The target was a DUF4391 domain-containing protein from Fibrobacter. The nanobody's site on it combined helices with a long loop of leucines and charged residues.

Target sequence: MINLPSSTFVGKVVPKEKFYSKCAVNTATKNLFVKYVEQIVWQNKLTAQTMAAEKGLLVNEIDVFEVKMKSFECPRKLFEFIDQNLHHHNVFVLTYDDKAKLFVNFKEKEKDETFLESFETPWKPIAEPVFNLFGSNMDEIYESIVRSADSSNAVASLSSLSLPKGEAEQPKPSLKDYILQNKQNAKIKAQIEKLEKKLANEKQFNRQVEIRAEIKKLEKEMK

Starting nanobody: QVQLQESGGGSVQAGGSLTLSCAASGYTGSIYLMGWFRQAPGKENEGVAAINVFNGVPTYADSVKGRFTISRDNAKDTVYLRMNSLKPEDTAIYYCASITFGPRLGSSRGYWGQGTQVTVSS

Predicted structure:
């Protein structure tokens, strides 16, 4: 599941009720906790000190929570709500029936109230690692966790390898810019899919030509 | 020194199958993606299939979905591409590639091998 330095260990149960008191007017949210969550444990605290790493510019603390689930169903909105009621950068390791999965809401700064994107993995056997950590500072460590869960644009990343055979260092956008580009590509792909369905049902030739031209324009815009 | 060694290419008739393999060695960083891209004469590189080595999630180009399967040997830096229902349009040089985390935030390094020819005849 997770192989983290012993210096990061916390191992404290977080009562589900802690989250209810901040949203006591929302019975639907309370019902999500009752239906889906068995227990929340703050397992690890990752900082420059506990990781023996350098300080980051944006990331100061990463908290790892084990969330013991009642089923394989994982409502994204529930984990977004949990994260919004926590501090720091948070990582969720969901467990059920000897399986585990990673869930991460990416935010650039600790105090950001909205998430740029959420990432999750499929369920894996609990004995297997759900992420590996790499990096010399806290920003890099956080990036390694986020990229461990992200497979969007994986095929496109291989298409962009254009250098001669061998090793080349390729400047990549910042983690924020990388995530924003992935979101834009997904949006464009969804637009193309809608247009392809419309094209399949369009009977007028002039309209078909217009739709194909728009699809080609959108395909050119994807990176 | 990082090395990627492809094998398994060759000639096959349309409708046939091939399995490519790629062994990676000499890495000092952490690989996060492994996969394949291909280049046909006069065409741009096309990513074919990739697998995230942390979560095991495969992804595919639309042109090969349902016909190709990427897999990774368990705790090893080896990937396989099983190609079924091959078409003449699949004729290309297939390159194994990997991407590691770079030495700085927001960077990465790409590596690829010599390539292996796949030829699909009618």
């Amino acid at each position: 599941m997770i192989n983290l330095p012993s210096s990061t260990f916390v191992g404290k149960v977080v009562p589900k009720e802690k989250f209810y008191s901040k949203c006591a007017v929302n019975t639907a949210t309370k019902n999500l906790f009752v239906k889906y969550v068995e227990q929340i444990v703050w397992q690890n605290k990752l900082t420059a000190q506990t990781m023996a790493a350098e300080k980051g510019l944006l990331v100061n603390e990463i908290d790892v929570f084990e969330v013991k689930m009642k089923s394989f169903e994982c409502p994204r909105k529930l984990f977004e709500f949990i994260d919004q009621n926590l501090h720091h950068h948070n990582v969720f390791v969901l467990t059920y029936d000897d399986k585990a999965k990673l869930f991460v809401n990416f935010k650039e700064k600790e105090k950001d109230e909205t998430f740029l994107e959420s990432f999750e993995t499929p369920w894996k056997p609990i004995a297997e690692p759900v992420f590996n950590l790499f990096g010399s500072n806290m920003d890099e460590i956080y990036e390694s966790i986020v990229r461990s869960a992200d497979s969007s644009n994986a095929v496109a990343s291989l298409s962009s390898l254009s250098l001669p055979k061998g090793e080349a260092e390729q400047p990549k956008p910042s983690l924020k810019d990388y995530i924003l580009q992935n979101k834009q590509n997904a949006k464009i792909k969804a637009q193309i899919e809608k247009l392809e369905k419309k094209l399949a049902n369009e009977k007028q030739f002039n309209r078909q030509v217009e739709i194909r031209a728009e699809i080609k324009k959108l395909e050119k815009e994807m990176k | 020194q990082v090395q990627l060694q492809e094998s398994g290419g060759g000639s096959v008739q349309a409708g046939g199958s091939l399995t490519l393999s790629c062994a990676a060695s000499g890495y000092t960083g952490s690989i996060y993606l492994m996969g394949w891209f291909r280049q046909a004469p006069g065409k741009e590189n096309e990513g074919v299939a990739a697998i995230n080595v942390f979560n095991g999630v495969p992804t595919y180009a639309d042109s090969v979905k349902g016909r190709f399967t990427i897999s990774r040997d368990n705790a090893k830096d080896t990937v396989y591409l099983r190609m079924n229902s091959l078409k003449p349009e699949d004729t290309a040089i297939y390159y194994c590639a990997s991407i590691t985390f770079g030495p700085r935030l927001g960077s990465s390094r790409g590596y690829w091998g010599q390539g292996t020819q796949v030829t699909v005849s009618s």

Every binding outcome here came from scoring computed structures, with nothing measured. Numbering runs sequentially along each chain, not by an antibody scheme. Swapped residues are the nanobody's, and the residues they touch are the target's.

## Mutant 1

The swaps were phenylalanine 54 to histidine, threonine 59 to serine and arginine 109 to asparagine. Phe54 had touched Phe134, and Arg109 had paired with Glu167 and Glu169. Predicted binding was essentially unchanged, so the starting nanobody remained the working design. Ser59 gained hydrogen bonds to the target's backbone, perhaps offsetting the lost aromatic contact and salt bridges.

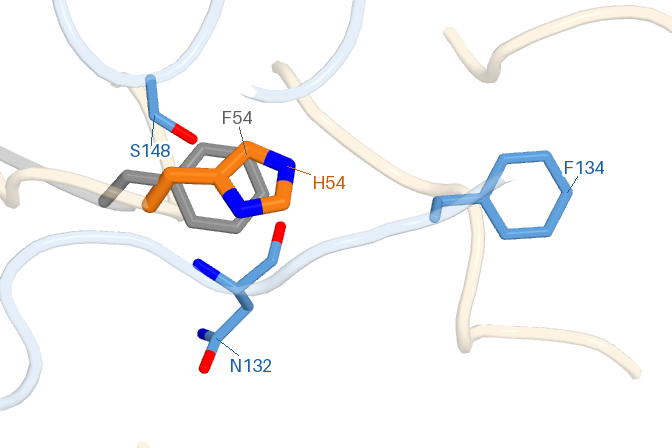
Phenylalanine 54 (gray) to histidine (orange), with target Asn132, Phe134 and Ser148 in blue. These views use one predicted model apiece and draw its polar contacts as dashes; the discussion ignores those that don't recur across predictions.

## Mutant 2

Serine 30 to glycine and phenylalanine 54 to proline, both beside Phe134, accompanied glycine 110 to histidine. The modelled interaction held about steady. Packing against Phe134 faded, but His110 reached Leu161 and Gln170, possibly compensating.

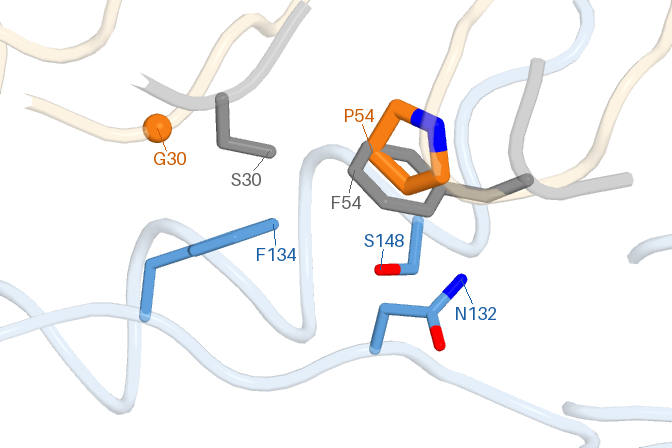
Phenylalanine 54 to proline and serine 30 to glycine, near target Phe134.

## Mutant 3

This mutant combined glycine 29 to proline, threonine 59 to serine and isoleucine 99 to leucine. Thr59 in CDR2 had grazed Ala154, while Ile99 in CDR3 lay against Ser157 and Leu158. Predicted binding improved, making this the working design. Ser59 hydrogen-bonded to Ala154's backbone, Leu99 met Lys172 and Pro29 brushed Phe134. Proline may have steadied CDR1, though no swap was isolated.

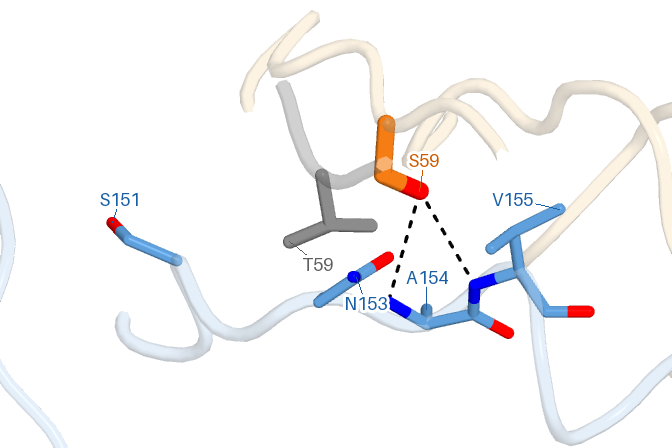
Threonine 59 to serine, near target Asn153 and Ala154.

## Mutant 4

Next came phenylalanine 54 to aspartate, serine 59 to phenylalanine and leucine 99 to glutamine, replacing side chains that touched Arg147, Asn153 and Lys172, respectively. The modelled interaction got weaker. The nanobody shifted, perhaps to accommodate bulky Phe59, which reached Leu158 but lacked serine's hydrogen bond.

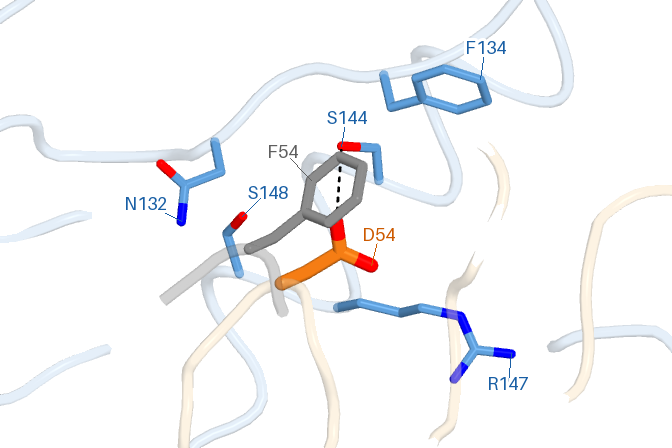
Phenylalanine 54 to aspartate, near target Ser144 and Arg147.

## Mutant 5

Leucine 33 to glycine joined asparagine 52 to proline and tyrosine 111 to histidine. Leu33 had covered Ala154 and Leu158, and Asn52 had hydrogen-bonded to the backbones of Arg147 and Asp150. Predicted binding fell sharply. No reliable pose emerged, although proline's inability to donate hydrogen bonds offered one plausible cause.

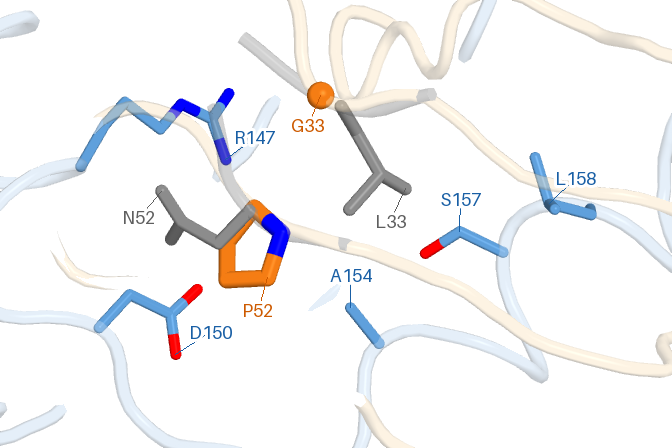
Asparagine 52 to proline and leucine 33 to glycine, overlaid on the earlier pose near target Asp150 and Leu158.

## Mutant 6

The swaps were serine 59 to threonine, phenylalanine 101 to leucine and serine 107 to threonine. Phe101 in CDR3 had rested against Phe134 and the helix carrying Arg147. Predicted binding was reduced. Thr107 hydrogen-bonded to Glu169, apparently too little compensation for Leu101 missing Arg147 and Thr59 losing the Ala154 bond.

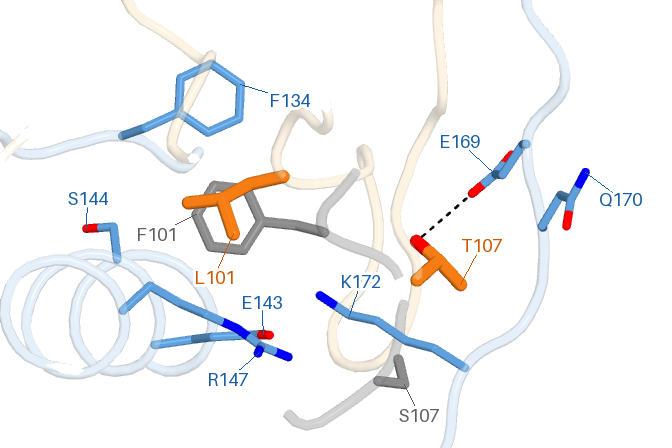
Phenylalanine 101 to leucine and serine 107 to threonine, near target Arg147 and Glu169.

## Mutant 7

CDR3 received leucine 105 to arginine, glycine 106 to histidine and arginine 109 to lysine. Gly106's backbone had hydrogen-bonded to Glu143 and Leu175. The modelled interaction weakened. Arg105 and Lys109 formed salt bridges with Asp139 and Glu167, but losing glycine's backbone bonds probably mattered more.

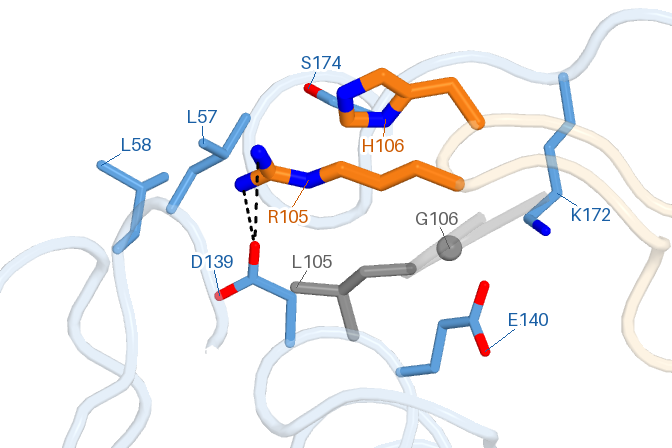
Leucine 105 to arginine and glycine 106 to histidine, overlaid in the new pose near target Asp139 and Ser174.

## Mutant 8

Valine 53 to threonine came with proline 58 to isoleucine and glycine 110 to alanine. The first two had lacked steady contacts, and Gly110 had skimmed the long loop. The modelled interaction got stronger, and this became the working design. Ala110 formed a backbone hydrogen bond with Gln170, while Thr53 and Ile58 touched little. Alanine may have settled CDR3, though the other swaps could have helped indirectly.

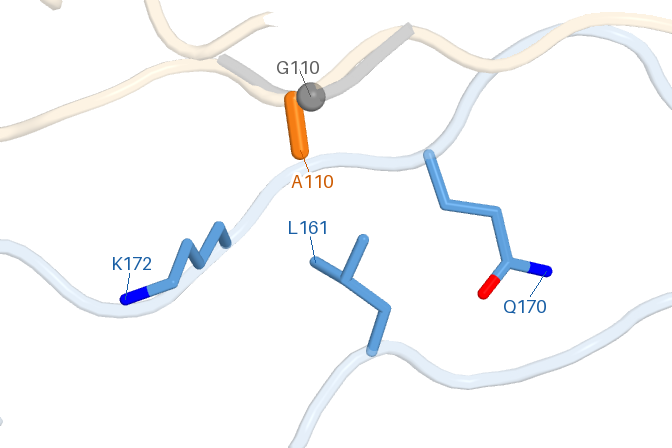
Glycine 110 to alanine, near target Leu161 and Gln170.

## Mutant 9

Three serines changed: serine 59 to aspartate, serine 107 to tyrosine and serine 108 to aspartate. Ser59 had bonded to Ala154, and Ser107 had touched Ser174. Predicted binding was greatly reduced. Asp108 paired with Lys172, but the pose shifted, possibly because charged Asp59 or bulky Tyr107 fitted poorly.

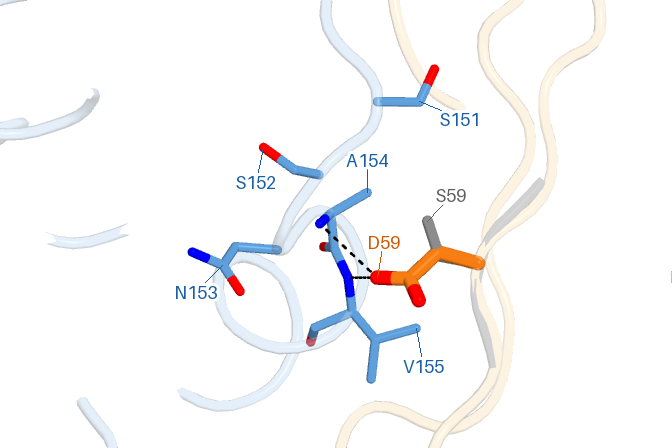
Serine 59 to aspartate, overlaid in the new pose near target Ala154 and Val155.

## Mutant 10

This mutant carried threonine 53 to glutamine, asparagine 55 to tryptophan and alanine 110 to lysine. Asn55 in CDR2 had hydrogen-bonded to the backbones of Ser148 and Asp150. The modelled interaction became much weaker. Without a trustworthy pose, crowding by the larger side chains was only a guess.

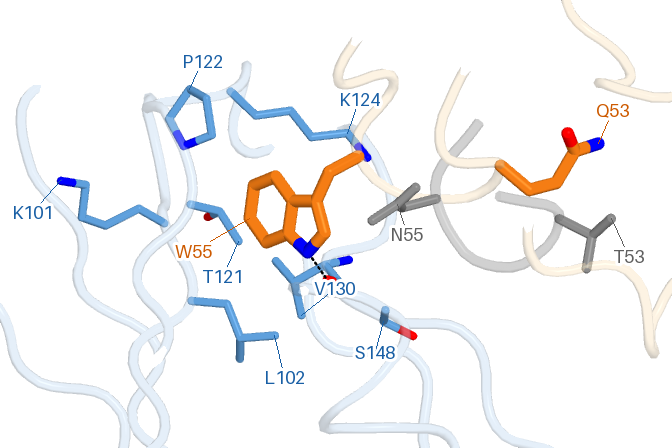
Asparagine 55 to tryptophan and threonine 53 to glutamine, near target Lys124 and Ser148.

## Mutant 11

Tyrosine 27 to histidine accompanied leucine 99 to proline and alanine 110 to valine. Leu99 had touched Lys172, and Ala110 had bonded to Gln170. Predicted binding dropped steeply. Pro99 and Val110 met Leu158 and Leu161 instead, suggesting that these more constrained residues reshaped CDR3.

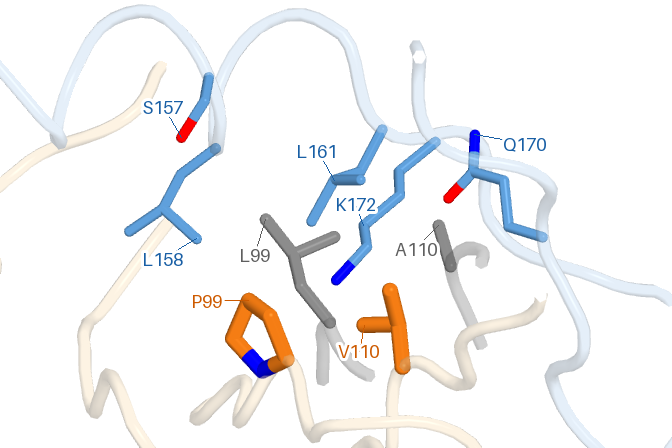
Alanine 110 to valine and leucine 99 to proline, near target Leu158 and Leu161.

## Mutant 12

The swaps were phenylalanine 54 to serine, serine 108 to leucine and tyrosine 111 to asparagine. Phe54 had spanned Phe134 and the neighboring helix, while Tyr111 lay on Glu169. A far weaker modelled interaction followed. Ser54 hydrogen-bonded to Ser148 and Leu108 reached Arg147 and Lys172, seemingly a poor trade for both aromatic rings.

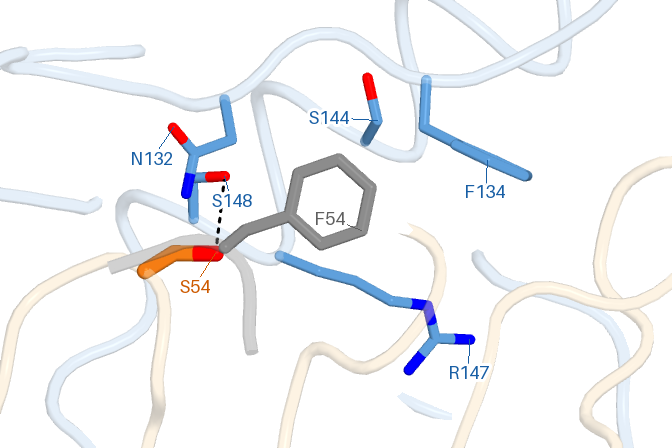
Phenylalanine 54 to serine, near target Phe134 and Ser148.

## Mutant 13

Serine 59 to threonine joined phenylalanine 101 to proline and serine 107 to glycine. The old residues had contacted Ala154, the Arg147 helix and Ser174, respectively. Predicted binding was severely reduced. Pro101 had no steady partner and the others only grazed the target, so lost packing was a likely cause.

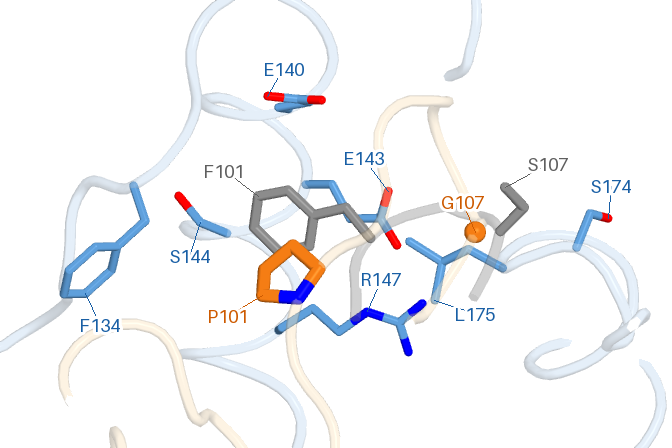
Phenylalanine 101 to proline and serine 107 to glycine, near target Arg147 and Ser174.

## Mutant 14

Next came asparagine 55 to tyrosine, serine 108 to glutamine and arginine 109 to tyrosine. Only Asn55 had made firm contacts, with Ser148 and Asp150. The modelled interaction weakened greatly. The pose was too uncertain to interpret, though losing Asn55's hydrogen bonds may have contributed.

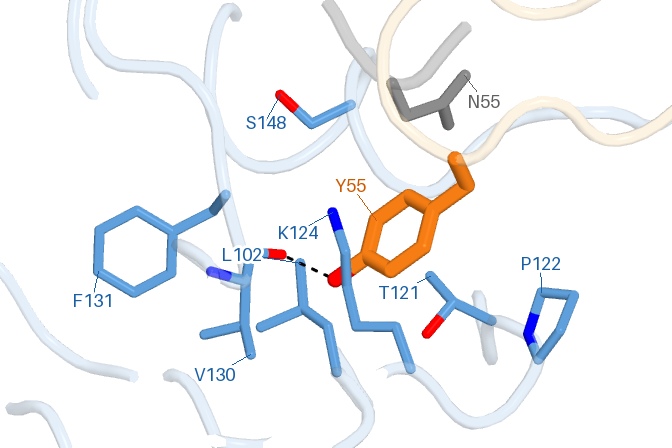
Asparagine 55 to tyrosine, near target Lys124 and Ser148.

## Mutant 15

This mutant combined asparagine 52 to serine, phenylalanine 101 to tryptophan and tyrosine 111 to leucine. Asn52 and Phe101 had both engaged Arg147. Predicted binding was much reduced, and the nanobody could not be placed reliably. Serine may have been too short, or tryptophan too large.

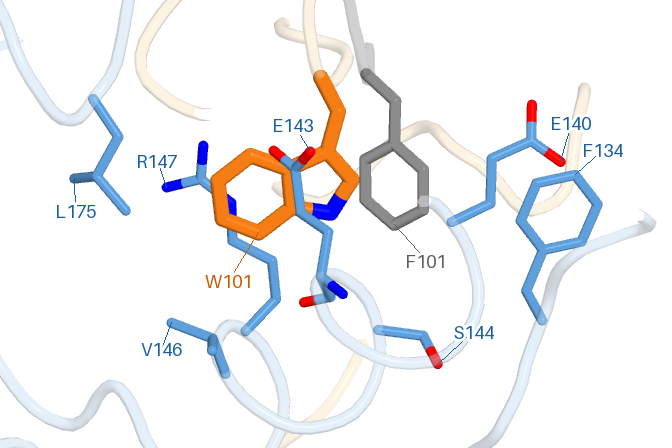
Phenylalanine 101 to tryptophan, overlaid on the earlier pose near target Phe134 and Arg147.

## Mutant 16

Proline 29 to arginine came with serine 107 to glycine and alanine 110 to glycine. Their respective partners had been Phe134, Ser174 and Gln170. The modelled interaction got far weaker. Gly110 kept the backbone bond, but the other two contacts disappeared, perhaps because the loops became more flexible.

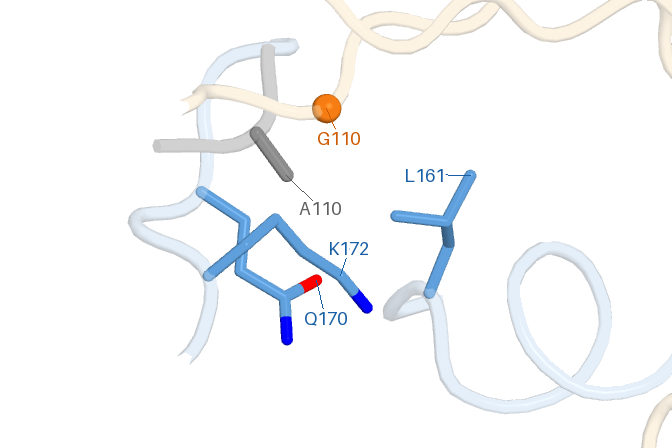
Alanine 110 to glycine, near target Gln170 and Lys172.

## Mutant 17

The swaps were asparagine 55 to glycine, glycine 106 to arginine and alanine 110 to isoleucine. Each old residue had hydrogen-bonded to the target's backbone. Predicted binding fell heavily. Those bonds may have been disrupted, but no dependable pose showed how.

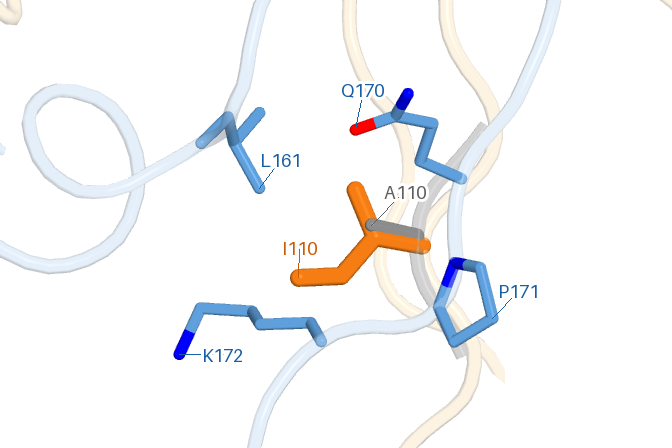
Alanine 110 to isoleucine, overlaid on the earlier pose near target Leu161 and Gln170.

## What the target wanted

Mutant 8 was the best design, with predicted binding far above the start. It carried Pro29, Ser59 and Leu99 from mutant 3, plus Thr53, Ile58 and Ala110.

Final nanobody: QVQLQESGGGSVQAGGSLTLSCAASGYTPSIYLMGWFRQAPGKENEGVAAINTFNGVISYADSVKGRFTISRDNAKDTVYLRMNSLKPEDTAIYYCASLTFGPRLGSSRAYWGQGTQVTVSS

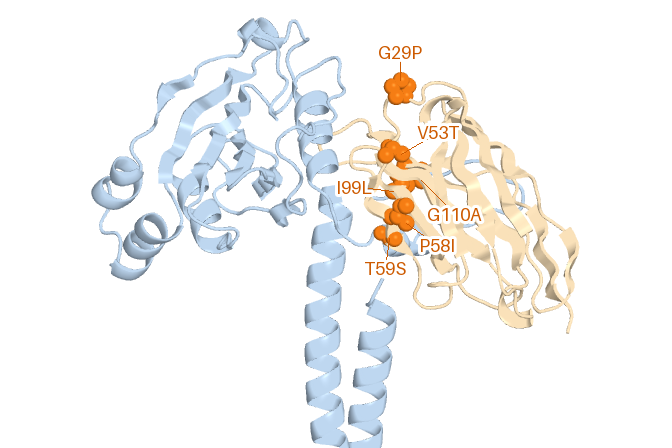
The final complex, with the target pale blue, the nanobody pale orange and changed side chains as orange spheres.

Because swaps came in groups, preferences at single positions remained inferences. The predictions favored nanobody phenylalanines at 54 and 101 against target Phe134 and the Arg147 helix, although 54 tolerated histidine or proline in early combinations. The nanobody's Leu33 and its untested framework residues Phe37 and Trp112 supplied hydrophobic cover for target Leu158 and Leu161.

They also favored hydrogen bonds to the target's backbone, made by short polar side chains at nanobody Asn52, Asn55 and Ser59, and by the main chain at small Gly106 and Ala110. Mutants that put bulk at 55, 59 or 106, replaced Asn52 or Phe101, or added glycines to the loops all had reduced predicted binding, and new salt bridges did not rescue the mutants that formed them.